Researcher: The target is a YrhB domain-containing protein from Achromobacter: MDIDEARAVAEFYIAENMHPALQDSYIIVDDGVIVTRVGWYFPYQSRAYMETGNIDFALVGNWPIFVGIDGSCSGGAIPDLRVK

The starting design is a 69-residue minibinder: SERERKIRRLRRILERAASELEAAEGVTVEISEEDALKIIKKLIDGSDKMSDEEILAFLRWFLFINMPR

The predicted pose of the binder on its target:
């Protein structure tokens, strides 16, 4: 599985498990993706926040979606950020 | 009150996160006091299950992804 396939898995996970406001969506923040030997951590955020800077829309406390090279997918994955 | 204590804890950690990011990236992290309080209030309920290190790591990451480049 490559990163593009993993990103699609994460997007599907968002669509199936998260419930943004009708006029909003949650998007992956590509600049914050963490690549490891066993998979990828995909951070995500409110599109409305990213487009407007209005903190009222911001997600805070939302750990990334992890997608393993084995095809596993889980939310709430806390990465080891000491490397970064 | 306990809520006020949690806000002070999170504010201190947010300030540390901003300072560490500024040092690491060589930039100025600008957050109004109003926005800082909103971030803190959004995190406060989940913070009971997080260590100070986890909170610091999340806030560094949150600020990093929102910085202009």
């Amino acid at each position: 599985m490559d990163i593009d396939e993993a990103r699609a898995v994460a997007e599907f996970y968002i669509a199936e498990n998260m419930h943004p406001a009708l006029q909003d969506s949650y998007i992956i923040v590509d600049d914050g993706v963490i690549v490891t030997r066993v998979g990828w951590y995909f951070p995500y955020q409110s599109r409305a926040y990213m487009e407007t800077g209005n903190i009222d829309f911001a997600l805070v406390g939302n750990w990334p979606i992890f997608v393993g090279i084995d095809g596993s997918c889980s939310g709430g994955a806390i990465p080891d950020l000491r490397v970064k | 009150s306990e809520r006020e204590r949690k806000i002070r804890r999170l504010r201190r950690i947010l300030e540390r996160a901003a300072s560490e990011l500024e040092a690491a990236e060589g930039v100025t992290v600008e957050i109004s006091e109003e926005d800082a309080l909103k971030i803190i209030k959004k995190l406060i309920d989940g913070s009971d299950k997080m260590s100070d290190e986890e909170i610091l790591a999340f806030l560094r990451w949150f600020l990093f992804i929102n910085m202009p480049r």

Where do they meet?

Modeller: The binder's second helix lies against target I55, D56 and V60. Its third covers the target loop from A58 to P64 and reaches target V29, I34, P43 and Y49. All structures and binding outcomes here are predicted, with nothing measured.

Researcher: Binder I39 rests against target I55 and V60. What does I39W do?

Modeller: Computed binding goes down sharply, and the variant has no reliable placement on the target. Tryptophan is probably too bulky for the space isoleucine fills.

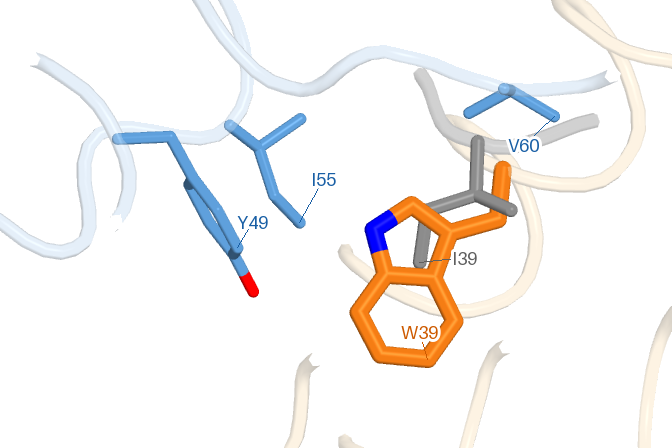
I39W beside target Y49, I55 and V60, with the old side chain gray, the new one orange and target residues blue. Each close-up shows one of several predicted models, with close polar atoms joined by dashes; some don't hold up in repeat predictions, and the text doesn't count them.

Researcher: And F62M? That binder ring contacts target Y49, I55, A58 and V60.

Modeller: It comes out behind in the prediction, with an uncertain pose. Flexible methionine may give up the ring's packing without offering anything in exchange.

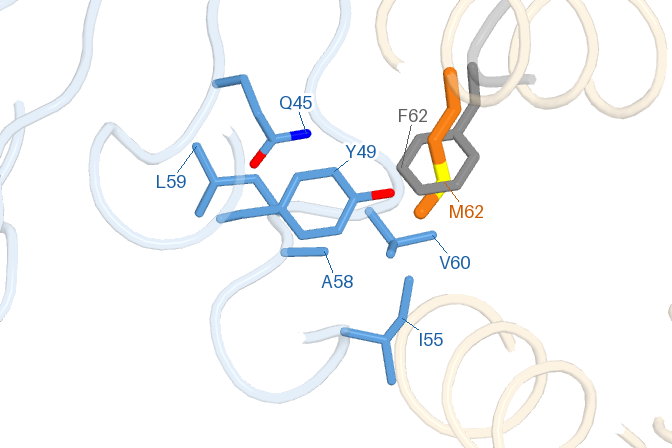
F62M among target Y49, I55, A58 and V60.

Researcher: Binder W61 touches target I34, P43, W63 and P64. How does W61V fare?

Modeller: Computed binding goes down, and no convincing complex emerges. Valine is likely too small to span this broad hydrophobic patch.

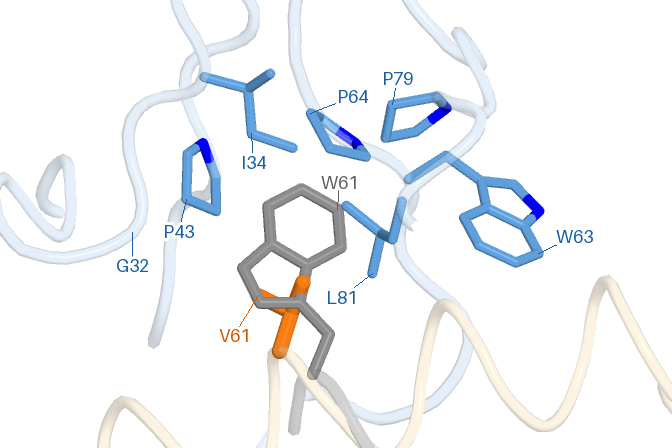
W61V with target I34, P43, W63 and P64.

Researcher: Binder K38 lies against target I55 and forms a salt bridge with target D56. What about K38L?

Modeller: The variant falls behind in the prediction. Leucine keeps the contact with target I55, which binder K42 now also touches, but it cannot pair with a negative charge. Losing the salt bridge is the likely cost.

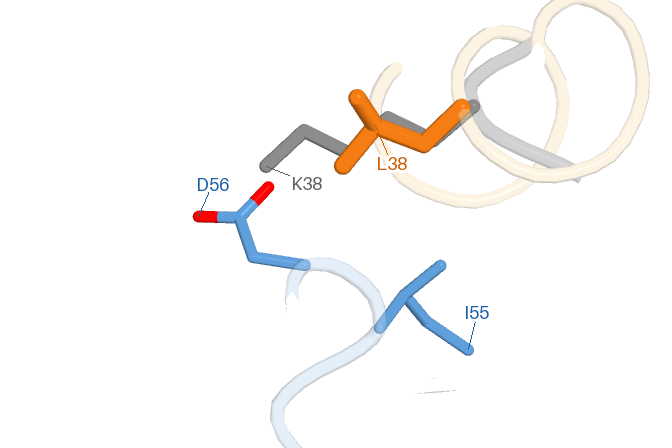
K38L next to target I55 and D56.

Researcher: What happens with L43A, where the binder's leucine leans on target V60?

Modeller: Computed binding goes down. Alanine only grazes that valine, which suggests the position needs a longer nonpolar side chain.

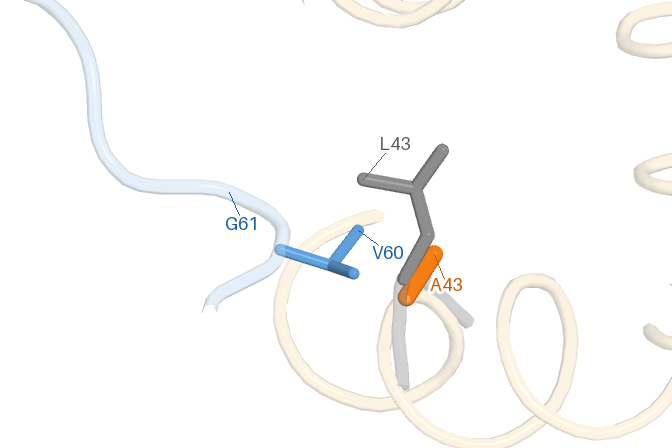
L43A facing target V60 and G61.

Researcher: Binder N66 sits against target Y49 and hydrogen-bonds to it. What does N66M do?

Modeller: It comes out ahead in the prediction and becomes the best design so far. Methionine contacts target Q45 while its backbone hydrogen-bonds to target Y49. Binder K42 also picks up target I55, and binder I65 picks up target G32. The longer side chain seems to add packing while the position keeps a polar link.

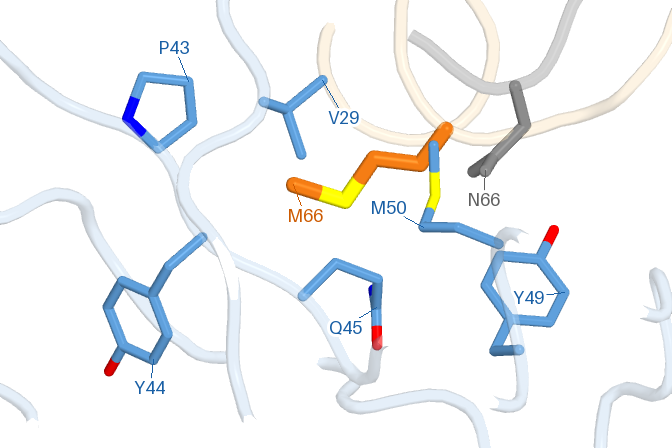
N66M near target V29, Q45, Y49 and M50.

Researcher: With N66M carried forward, what about D35W? The binder's aspartate touches target I55.

Modeller: Computed binding goes down. Tryptophan reaches target Y49 as well as I55, but binder A57 loses target L81. Accommodating the large ring may shift the binder.

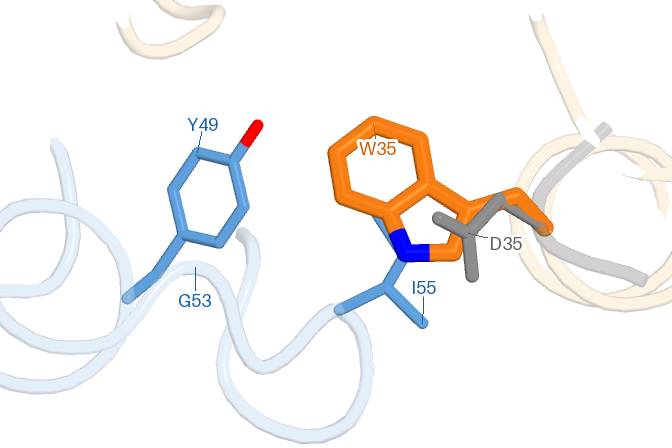
D35W with target Y49, G53 and I55.

Researcher: Binder M67 only brushes target Y49 and I55. How does M67I do?

Modeller: It ends up behind in the prediction. Isoleucine makes no lasting target contact, binder I65 loses target G32, and binder M66 loses both target Q45 and its hydrogen bond to target Y49. Branching close to the backbone may disturb this end of the helix.

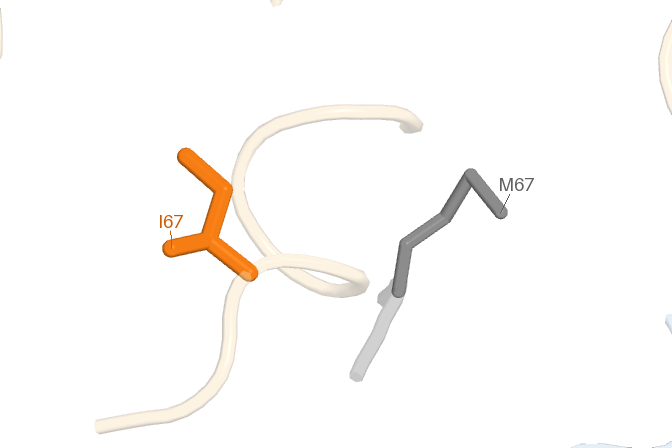
M67I, with the old binder overlaid on the new pose and no target residue near enough to draw.

Researcher: And P68K? The binder's proline makes only glancing contact with target Y49 and G53.

Modeller: Computed binding is about level, so proline stays. Lysine reaches target D31, binder R69 engages target Y49, and binder I65 trades target G32 for M50. However, binder F62 loses target Y49 and binder M66 loses target Q45. The gains and losses may cancel.

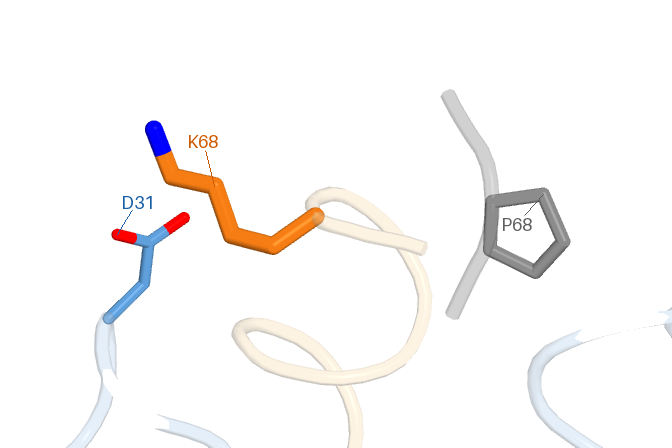
P68K beside target D31, with the old binder overlaid on the new pose.

Researcher: Binder E54 skims target W63 and I78. What does E54W give?

Modeller: That variant comes out behind in the prediction. The new ring lies against target W63, but binder M50, A57 and I65 lose target W63, L81 and V29, respectively. One added contact appears to displace several others.

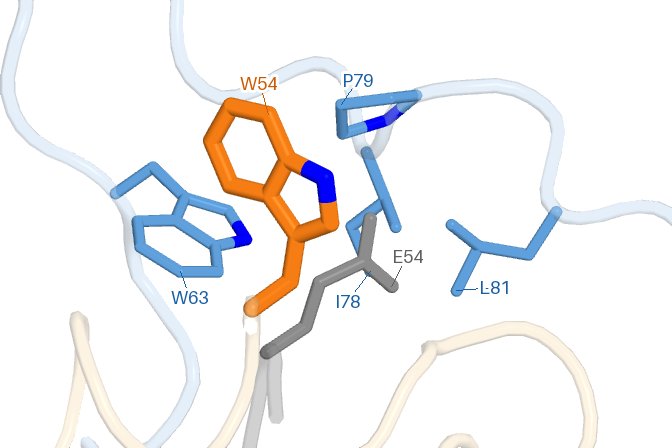
E54W near target W63, I78, P79 and L81.

Researcher: What about F64Y, at a binder position with no consistent target contact?

Modeller: Computed binding hardly moves, and the mutation is not kept. Tyrosine finds no regular partner either, so its hydroxyl probably adds little.

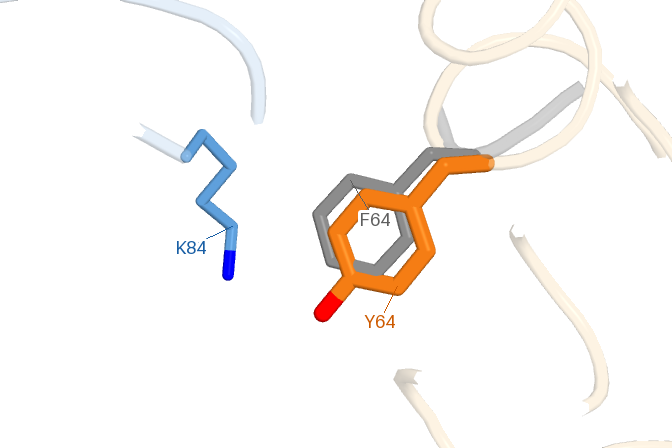
F64Y with target K84.

Researcher: Back at binder L43, against target V60, how does L43M fare?

Modeller: It roughly ties in the prediction, so leucine remains. Methionine covers target V60 and also touches G61. Unlike alanine, it seems long enough to do leucine's job.

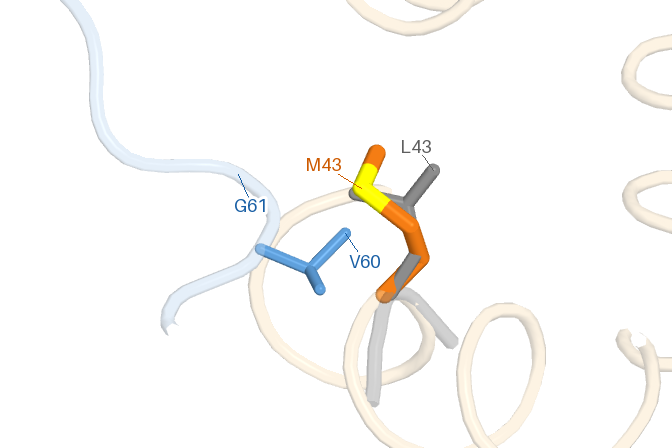
L43M beside target V60 and G61.

Researcher: Binder F58 lies over target V60, G61 and W63. What happens with F58R?

Modeller: Computed binding goes up, making F58R/N66M the best design so far. Arginine still contacts target G61 and W63, and adds a hydrogen bond to that glycine's backbone. Binder K38 gains a hydrogen bond to target N54 and packing with D56, while binder A57 moves from target L81 to W63. Binder K42 loses target I55, and binder M50 loses target W63. Arginine plausibly suits this loop because its long stem packs while its tip bonds to the backbone.

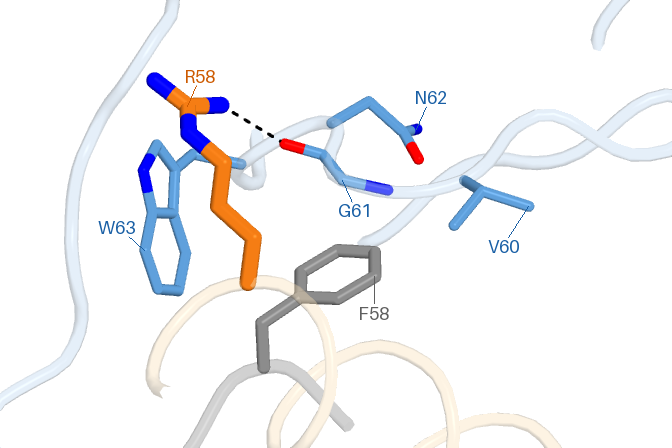
F58R along target V60, G61, N62 and W63.

Researcher: What does P68K do on top of F58R/N66M, where the binder's proline has no stable target contact?

Modeller: Here it comes out ahead in the prediction and joins the best design so far. Lysine lies against target V29, D31 and G32. Binder R69 contacts target Y49 and hydrogen-bonds to the backbones of target Y49 and M50, though binder F62 and M66 stop packing against that tyrosine. Removing proline may let the binder's tail settle differently. Since this mutation is neutral without F58R, its value appears to depend on the rest of the interface.

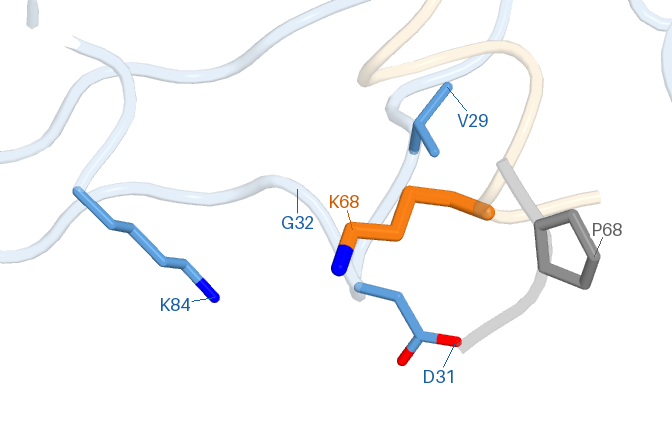
P68K near target V29, D31 and G32, with the old binder overlaid on the new pose.

Researcher: The binder's own L59 just grazes target V60. What about L59F?

Modeller: Computed binding is essentially unchanged, and leucine stays. The new ring and binder I39 meet target V60, and binder F62 regains target Y49, but binder L43 loses the valine. Packing seems mostly redistributed.

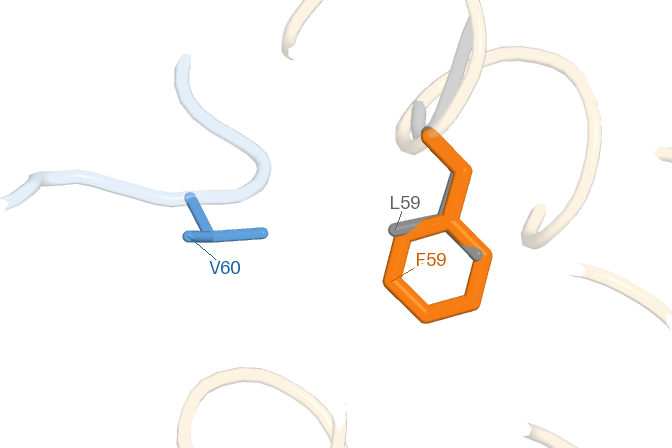
L59F next to target V60.

Researcher: Binder F62 now touches target A58, L59 and V60. How does F62Q do?

Modeller: It is about even in the prediction and is not carried forward. Glutamine keeps target V60 and hydrogen-bonds to the backbones of target L59 and G61. Binder M66 regains target Y49, but binder R69 loses its hydrogen bond there, and binder L43 and R58 lose packing with target V60 and G61, respectively. Backbone bonds may make up for the missing ring, an option methionine lacks, although F62M sits in a different background.

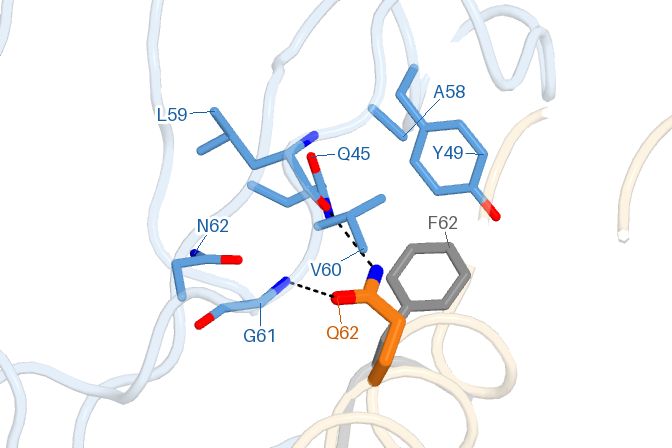
F62Q along target A58, L59, V60 and G61.

Researcher: And I65V? That binder isoleucine contacts target V29 and P43.

Modeller: Computed binding holds about steady, so isoleucine is retained. Valine reaches both residues, which apparently suffices, even though binder K68 loses target V29 and binder R69 loses target G53.

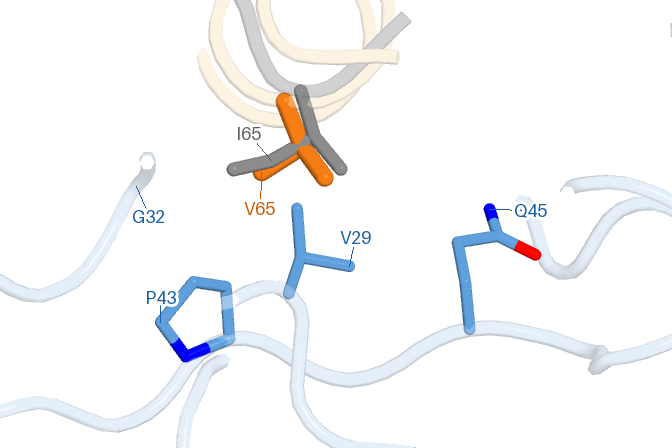
I65V with target V29, G32, P43 and Q45.

Researcher: Binder F64 now brushes target G32 and K84. What does F64A do?

Modeller: The prediction shows little difference, and phenylalanine stays. Alanine has no persistent target contact. Together with F64Y, this suggests the position contributes little to the interface.

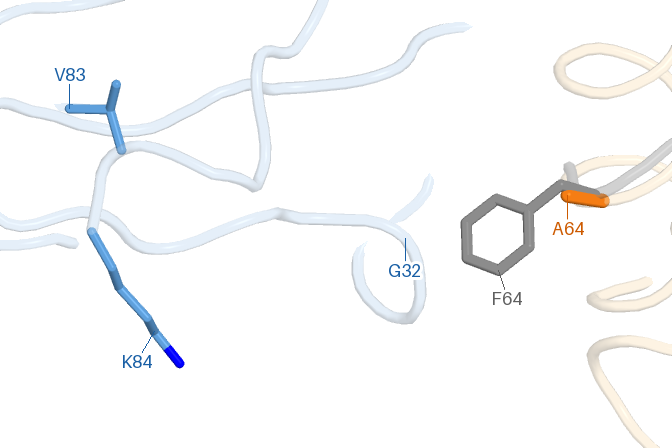
F64A near target G32, V83 and K84.

Researcher: Which design is best overall?

Modeller: F58R/N66M/P68K, which comes out far ahead of the start in the prediction and has a confidently modelled interface. Its sequence is: SERERKIRRLRRILERAASELEAAEGVTVEISEEDALKIIKKLIDGSDKMSDEEILARLRWFLFIMMKR

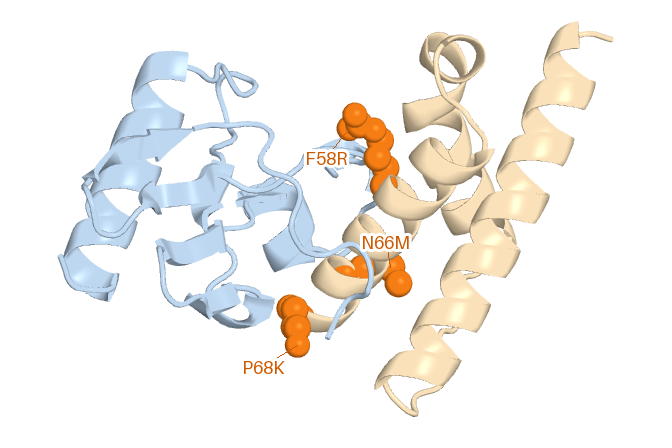
The whole final complex, with the target pale blue, the binder pale orange and the F58R/N66M/P68K side chains as orange spheres.

Researcher: So what does this target want from a binder?

Modeller: The predictions favor a well-fitted hydrophobic center. That means a large ring at binder 61 for target I34, P43, W63 and P64, isoleucine rather than tryptophan at binder 39, and leucine or methionine at binder 43 to reach target V60.

They also favor polar links around it. Binder K38 pairs with target D56, while binder K42, R58 and R69 hydrogen-bond to target backbone. Near the binder's tail they prefer methionine at 66 and, with R58 present, lysine at 68. In that setting, binder 62 accepts phenylalanine or glutamine, 65 accepts isoleucine or valine, and 64 is tolerant.

The predictions argue against shrinking binder 43 or 61, replacing the charge at 38 with leucine, methionine at 62, isoleucine at 67, and tryptophan at 35, 39 or 54. As D35W and E54W suggest, a bigger side chain can gain a contact while costing others elsewhere.